User: What is the target?

Expert: DNA primase from Pseudomonadota, possibly a single domain of this enzyme, which makes RNA primers for DNA replication.

User: The target sequence is: MPVDNSKLARWQSLDAAMVLKALADYAKEDQSYVPRLDTRSSRWHASAAGNDFEILCTGPKFWDDRANCGGGGALDLAMHLFGISFKKAARLLAERNL

The starting minibinder, 84 residues long, is: GEDEEDEQAVVNYMKEKFEWAQEEIEEIRKRAKKKKSSRAEAESKIAAIKASIAREVRKAMKDNKKLRKWYRSDEGKKLRKFIQ

Predicted complex (target, then binder):
Amino acid sequence: MPVDNSKLARWQSLDAAMVLKALADYAKEDQSYVPRLDTRSSRWHASAAGNDFEILCTGPKFWDDRANCGGGGALDLAMHLFGISFKKAARLLAERNL
Amino acid sequence: GEDEEDEQAVVNYMKEKFEWAQEEIEEIRKRAKKKKSSRAEAESKIAAIKASIAREVRKAMKDNKKLRKWYRSDEGKKLRKFIQ
């Protein structure tokens, strides 16, 4: 399935918390989290493909303190949650109508 | 093997990921300047971002000729210096 620049741009601009809720088997916002530098930041506990995650979401970006990694968009998040390649992540996003 | 559209899409993705990494590191450094107590955490995150980019690029180059060509070109020079 080919991925053009318009699809890439669209996916990388989607809100990370929204993408997390769409992709994970379970996602719950940590209501006790207080963002310090960026008031858009929220923290989420999520499960995907048998793994547990704690994900900081800020606009389209995410960070995972446990794994010490992050990314700037939905493709990055999908690759991280499922441990899959770029091509499989693109297919997954398309299949989920994102 | 991968078709040319998929190879180019990975190149475009890597360019965007590199831009994200540069912006994230800049923000981390700004934050550390204002809060001295977070300097060690900032340096750890910066190192992790650089290591992650290095691994991802090297892995993708194994089966992507377009990415290898871009990485070795003048356009890829900044990335090569970034992950040295």

Where is the site?

Expert: It includes the target's helical Leu8, Gln12, Leu75, Asp76, Met79 and Phe86, strand residues Lys61, Trp63, Asn68, Gly70 and Gly71, and nearby loops. Every structure here, and every gain, loss or tie, is a computational estimate rather than a measurement.

User: Val10→Glu in the binder: good idea or bad idea for binding?

Expert: Good idea; predicted affinity rises. Both side chains rest against target Phe86 from the binder's first helix, so the contacts don't explain the gain. This mutant becomes the current lead, the basis and benchmark for further replacements.

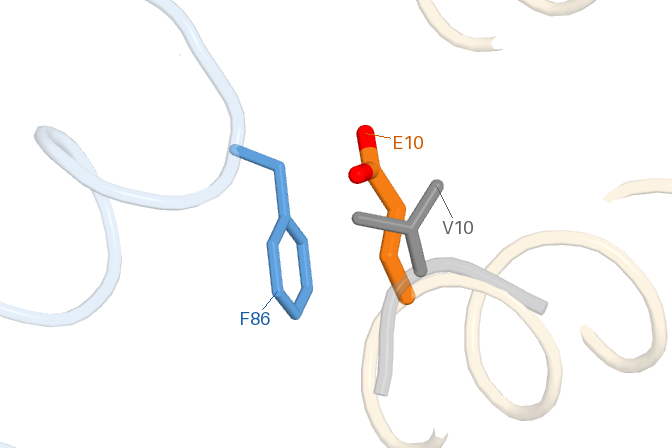
Val10→Glu beside target Phe86, with the old side chain gray, the new one orange and target residues blue. Throughout, dashed lines are the polar contacts of just the one model drawn; some don't hold up in repeat predictions, and the text doesn't count them.

User: Assess whether Trp20→His damages binding.

Expert: It does; modelled binding suffers badly. Tryptophan, in the first helix, covers target Lys61, Trp63 and Gly70 through Gly72. Histidine only hydrogen-bonds to target Gln12. Glycines leave backbone exposed, which probably suits a broad, flat ring.

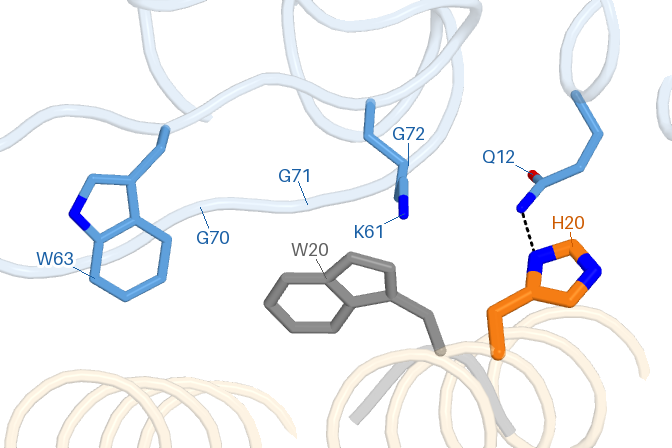
Trp20→His with target Gln12, Lys61, Trp63 and Gly70 through Gly72.

User: Does Trp20→Phe reduce affinity?

Expert: Yes, predicted affinity falls sharply. Of tryptophan's target partners, phenylalanine keeps only Lys61. Aromatic character alone apparently isn't enough.

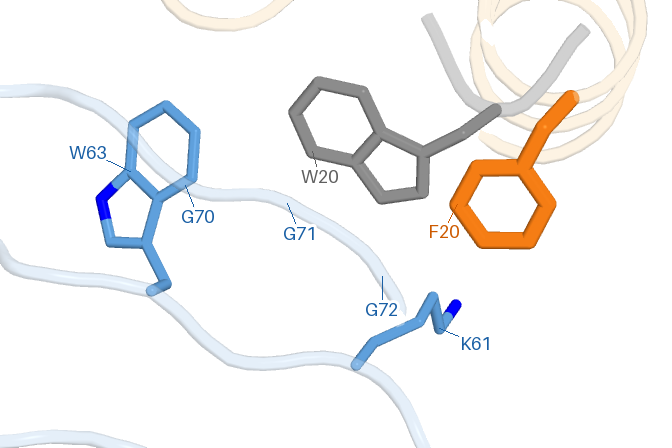
Trp20→Phe with target Lys61, Trp63 and Gly70 through Gly72.

User: Is Arg31→Leu a good idea?

Expert: No, predicted binding drops. Arginine, further along the first helix, lies against target Leu37. Leucine meets target Asp38 instead, a plausible mismatch for a greasy side chain, and binder Glu27 also approaches that acid.

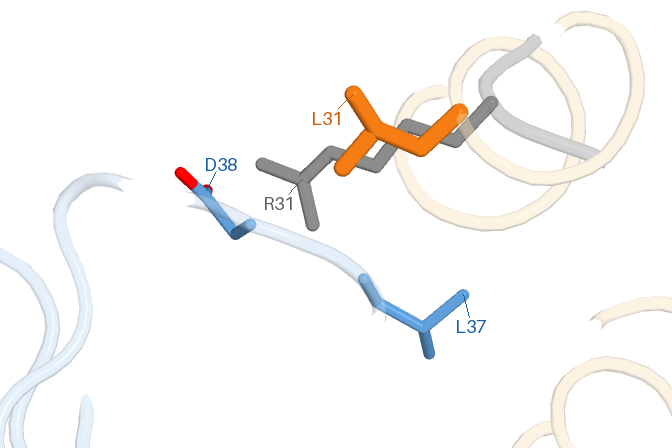
Arg31→Leu near target Leu37 and Asp38, with the old binder overlaid on the new pose.

User: Assess whether Ala9→Leu hurts binding.

Expert: It doesn't; computed binding improves. Alanine, early in the first helix, touches target Val3 and Phe86. Leucine reaches Asn5, Leu8 and Phe86, probably filling this largely hydrophobic patch better. It joins Glu10 in the current lead.

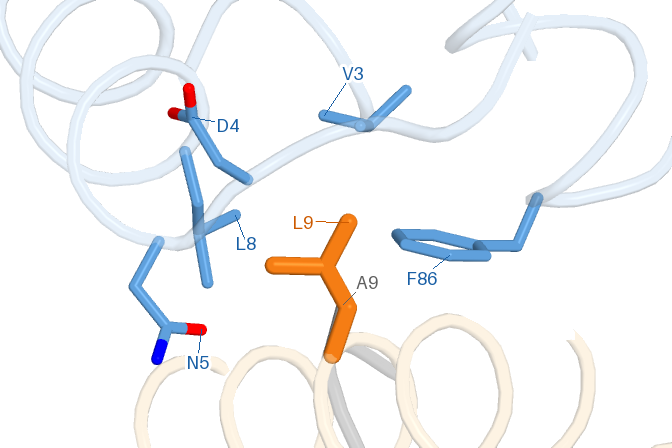
Ala9→Leu among target Val3, Asp4, Asn5, Leu8 and Phe86.

User: Does Tyr13→His + Glu16→His + Trp20→His reduce affinity?

Expert: Yes, greatly, in the prediction. The pose shifts, and these first-helix positions change partners. Position 13 loses target Leu8 and Met79, His16 hydrogen-bonds to target Gln12, and His20 trades the target glycines for a hydrogen bond to Lys61. Losing tryptophan is the likely culprit, given its earlier replacements.

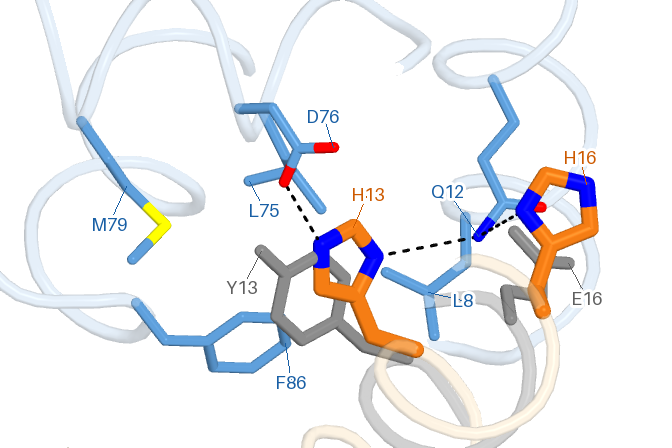
Tyr13→His + Glu16→His with target Leu8, Gln12, Leu75, Asp76, Met79 and Phe86.

User: Leu9→Gln: good or bad?

Expert: Bad; modelled binding weakens. Glutamine keeps target Phe86 but loses Asn5 and Leu8, suggesting that a polar amide suits this patch less well.

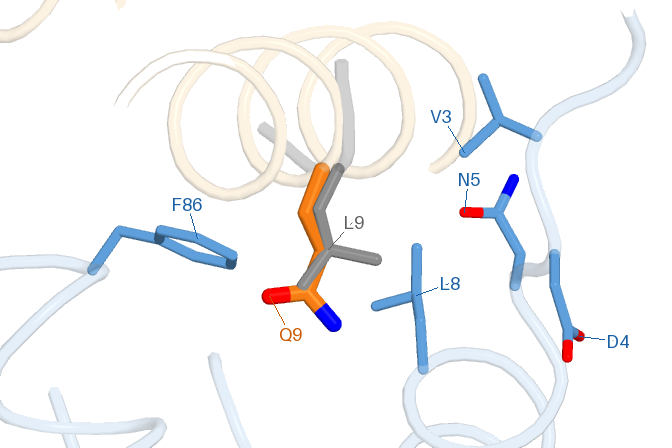
Leu9→Gln among target Val3, Asp4, Asn5, Leu8 and Phe86.

User: Assess whether Trp20→His is damaging with Leu9 present.

Expert: It is; predicted binding suffers severely. Tryptophan lies over the target glycines, whereas histidine finds no lasting partner and the binder shifts.

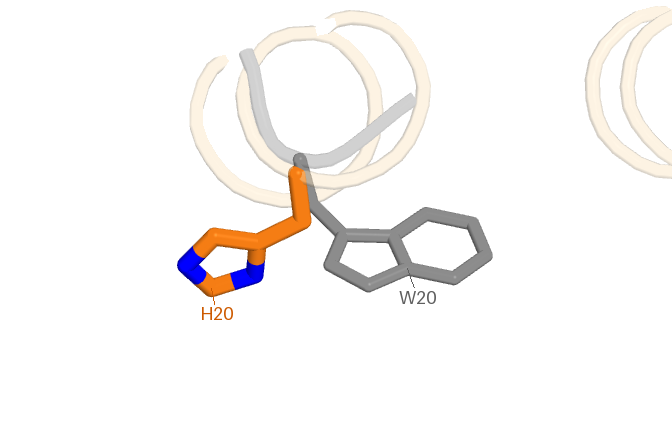
Trp20→His, with the old binder overlaid on the new pose and no target residue near enough to draw.

User: Does Ser44→Asp reduce affinity?

Expert: No, computed affinity stays about level. Either side chain hydrogen-bonds from the second helix to target Asn68. The current lead keeps serine.

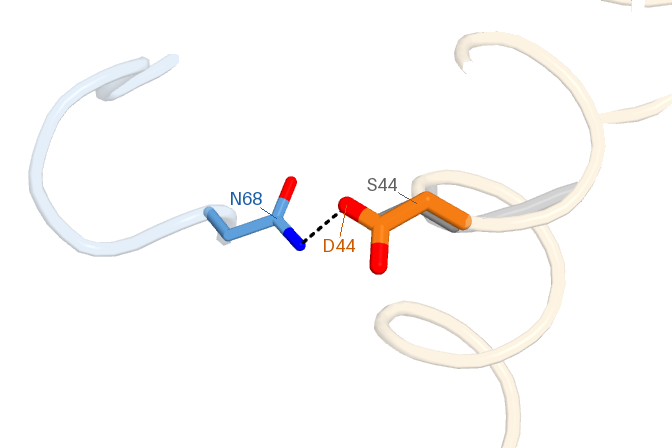
Ser44→Asp beside target Asn68.

User: Is Glu16→His + Arg31→Ala + Ser37→Met a good idea?

Expert: Yes, predicted affinity rises. Glu16 only grazes target Leu8 and Gln12, while His16 hydrogen-bonds to Gln12 and nestles against it and Gly72. Ala31 merely brushes target Leu37. In the binder's loop, Met37 skims target Arg36 and Leu37, where serine has no steady contact. His16 is a plausible contributor, but no replacement is isolated. All three enter the current lead.

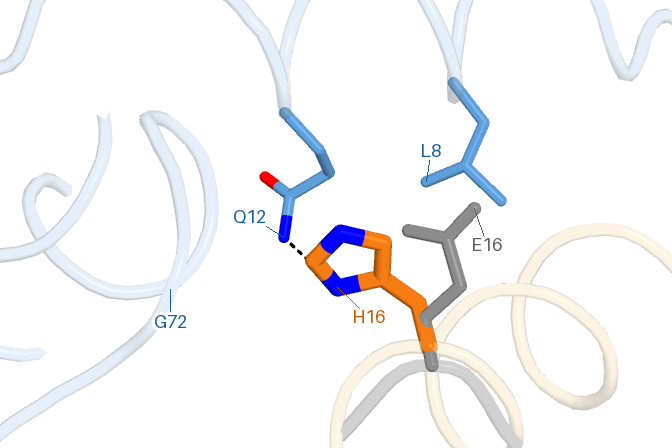
Glu16→His with target Leu8, Gln12 and Gly72.

User: Assess whether Tyr13→His + His16→Tyr + Lys45→Arg damages binding.

Expert: It doesn't; modelled binding is stable. His13 retains the hydrogen bond to target Asp76 but loses Met79. Tyr16 contacts target Leu8 and Gln12 without histidine's hydrogen bond. Arg45, in the second helix, keeps target Trp63 and pairs with Asp65, though near the positive Arg36. Gains and losses may cancel, and the current lead stays.

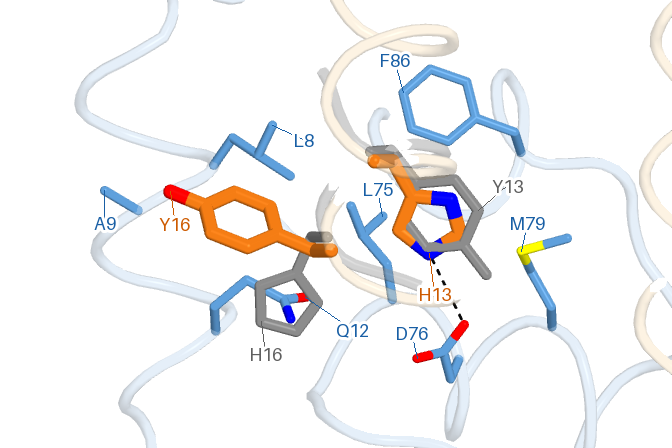
Tyr13→His + His16→Tyr with target Leu8, Ala9, Gln12, Leu75, Asp76, Met79 and Phe86.

User: Does Glu4→Met + Lys17→Glu + Glu24→Asp reduce affinity?

Expert: Yes, the predicted loss is large. Within the first helix, position 4 stays off the target and Asp24 preserves the salt bridge to target Lys61. Glu17, however, turns a salt bridge with target Asp76 into like-charge proximity. That repulsion may explain why the pose shifts and binder Trp20 loses target Gly70 and Gly71.

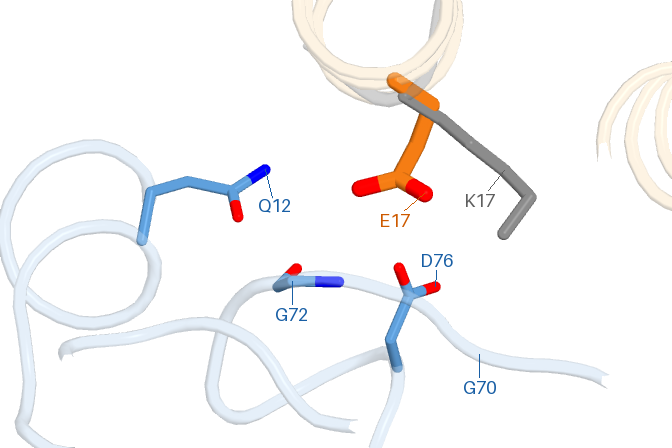
Lys17→Glu with target Gln12, Gly70, Gly72 and Asp76.

User: Gln8→Met + Glu24→Gln + Lys45→Arg: good or bad?

Expert: Neither; computed binding holds steady. Position 8 loses target Val3, Gln24 replaces the salt bridge to target Lys61 with a hydrogen bond, and Arg45 again pairs with target Asp65 near Arg36. None is carried forward.

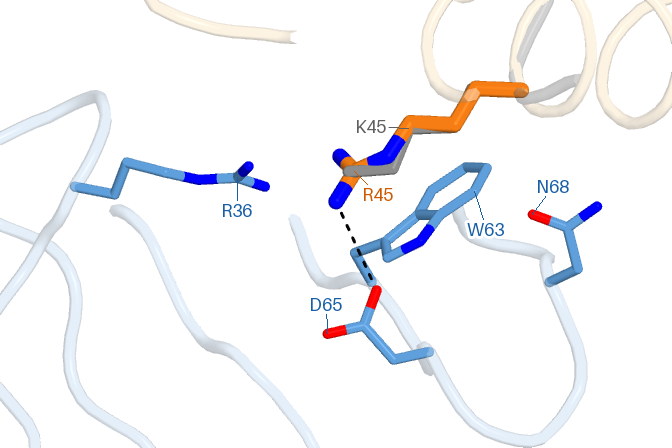
Lys45→Arg with target Arg36, Trp63, Asp65 and Asn68.

User: Assess whether Asn12→Val + Ser44→Tyr + Lys45→Tyr harms binding.

Expert: It doesn't; predicted binding is about the same. Val12 trades a hydrogen bond to target Asn5 for packing against Leu8. Tyr44 still hydrogen-bonds to target Asn68, and Tyr45 keeps target Trp63 while hydrogen-bonding to Asp65. These positions seem tolerant, and the current lead is unchanged.

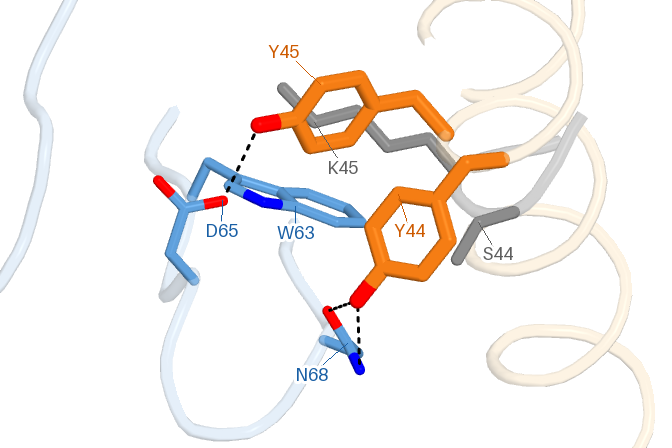
Ser44→Tyr + Lys45→Tyr with target Trp63, Asp65 and Asn68.

User: Does Trp20→Ser reduce affinity?

Expert: Yes, modelled affinity falls. Serine loses target Trp63 and all three glycines, presumably because it is too small to cover them. The contacts don't explain why this costs less than histidine or phenylalanine do in earlier leads.

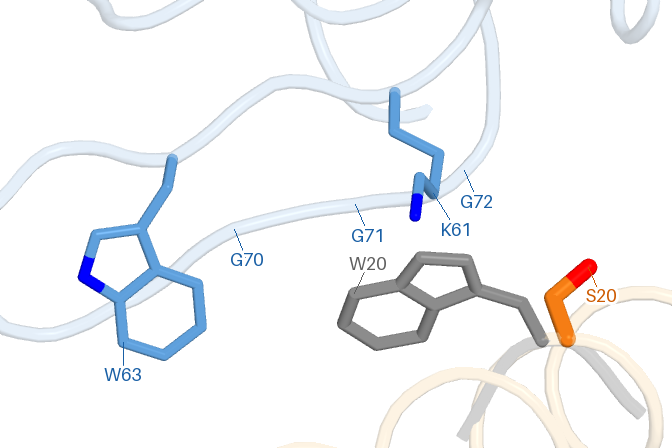
Trp20→Ser with target Lys61, Trp63 and Gly70 through Gly72.

User: Is Lys17→Tyr a good idea?

Expert: It makes little difference to predicted binding. Tyrosine only grazes target Gly70 and Asp76, so lysine's salt bridge with Asp76 appears dispensable. The current lead retains lysine.

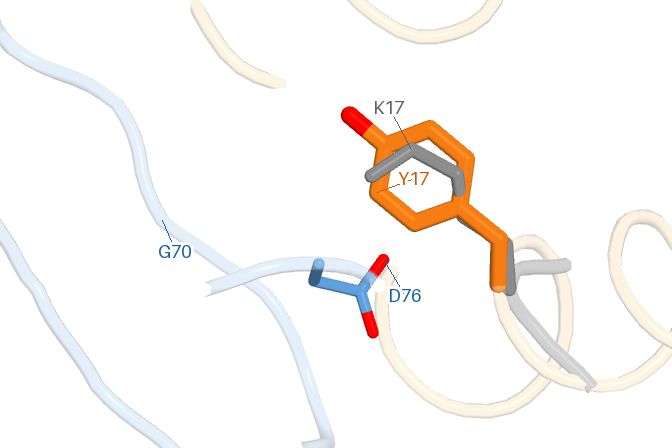
Lys17→Tyr near target Gly70 and Asp76.

User: Assess whether Lys17→Asp + Ser44→Glu + Glu56→Thr damages binding.

Expert: It does; computed binding suffers. Asp17 puts negative charge beside target Asp76, Glu44 loses target Asn68, and Thr56 removes a second-helix acid from near Asp76. Since neutral tyrosine is tolerated at 17, repulsion there is a likely contributor, though it isn't isolated.

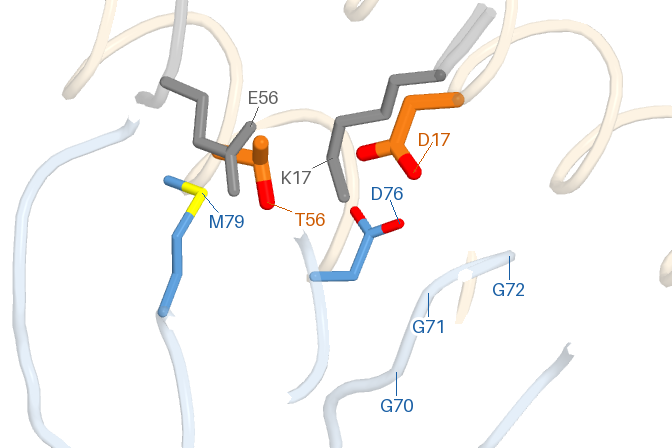
Lys17→Asp + Glu56→Thr with target Gly70 through Gly72, Asp76 and Met79.

User: Does Glu24→Lys reduce affinity?

Expert: No, predicted affinity is essentially unchanged. Lysine gives up the salt bridge to target Lys61 and leans on target Trp63. Binder Glu23 pairs with Lys61 instead, perhaps compensating. The current lead keeps Glu24.

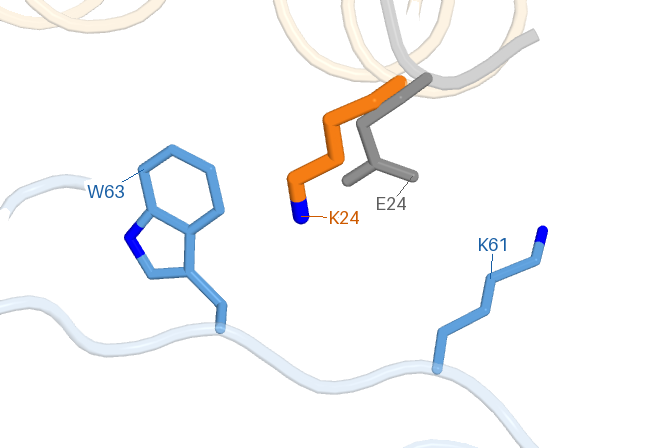
Glu24→Lys with target Lys61 and Trp63.

User: Leu9→Ile + Tyr13→Leu + Glu56→Gln: good or bad?

Expert: Bad; modelled binding drops. Ile9 keeps target Phe86 and adds Val3, Asp4 and Asn5, while Gln56 removes a charge near target Asp76. Leu13 keeps target Leu8, Leu75 and Phe86 but loses Met79 and the hydrogen bond to Asp76. That bond, which histidine preserves, may matter, though the replacements can't be separated.

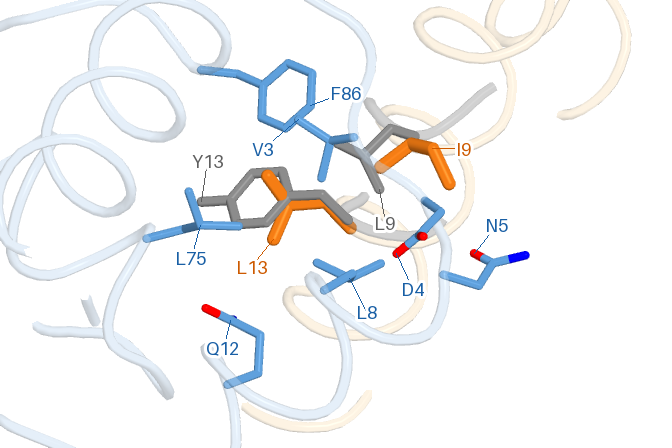
Leu9→Ile + Tyr13→Leu with target Val3, Asp4, Asn5, Leu8, Gln12, Leu75 and Phe86.

User: Which design is best overall?

Expert: The current lead, carrying Ala9→Leu + Val10→Glu + Glu16→His + Arg31→Ala + Ser37→Met. It is predicted to bind far better than the start, with a confidently modelled interface.

Its sequence is: GEDEEDEQLEVNYMKHKFEWAQEEIEEIRKAAKKKKMSRAEAESKIAAIKASIAREVRKAMKDNKKLRKWYRSDEGKKLRKFIQ

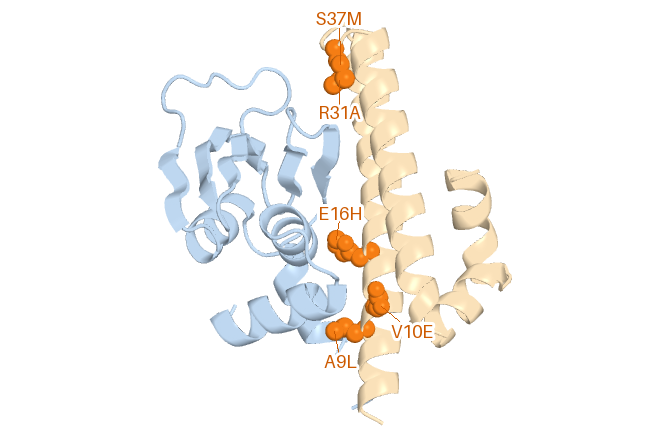
The whole final complex, with the target pale blue, the binder pale orange and side chains that differ from the start as orange spheres.

User: What does this target want from a binder?

Expert: The predictions favor an interface carried mainly by the binder's first helix. Above all, they favor tryptophan at 20, spread over target Gly70 through Gly72 and Trp63. They prefer leucine at 9 and glutamate at 10, both against target Phe86. Position 13 seems to need a ring that packs against target Leu75 and Phe86 while hydrogen-bonding to Asp76. Histidine at 16 fits target Gln12, although its benefit is seen only alongside other replacements. Binder positions 24, 44 and 45 accept varied side chains.

The predictions argue against smaller residues at 20, glutamine at 9, leucine at 31 and, on evidence from combined replacements, an acid at 17 facing target Asp76.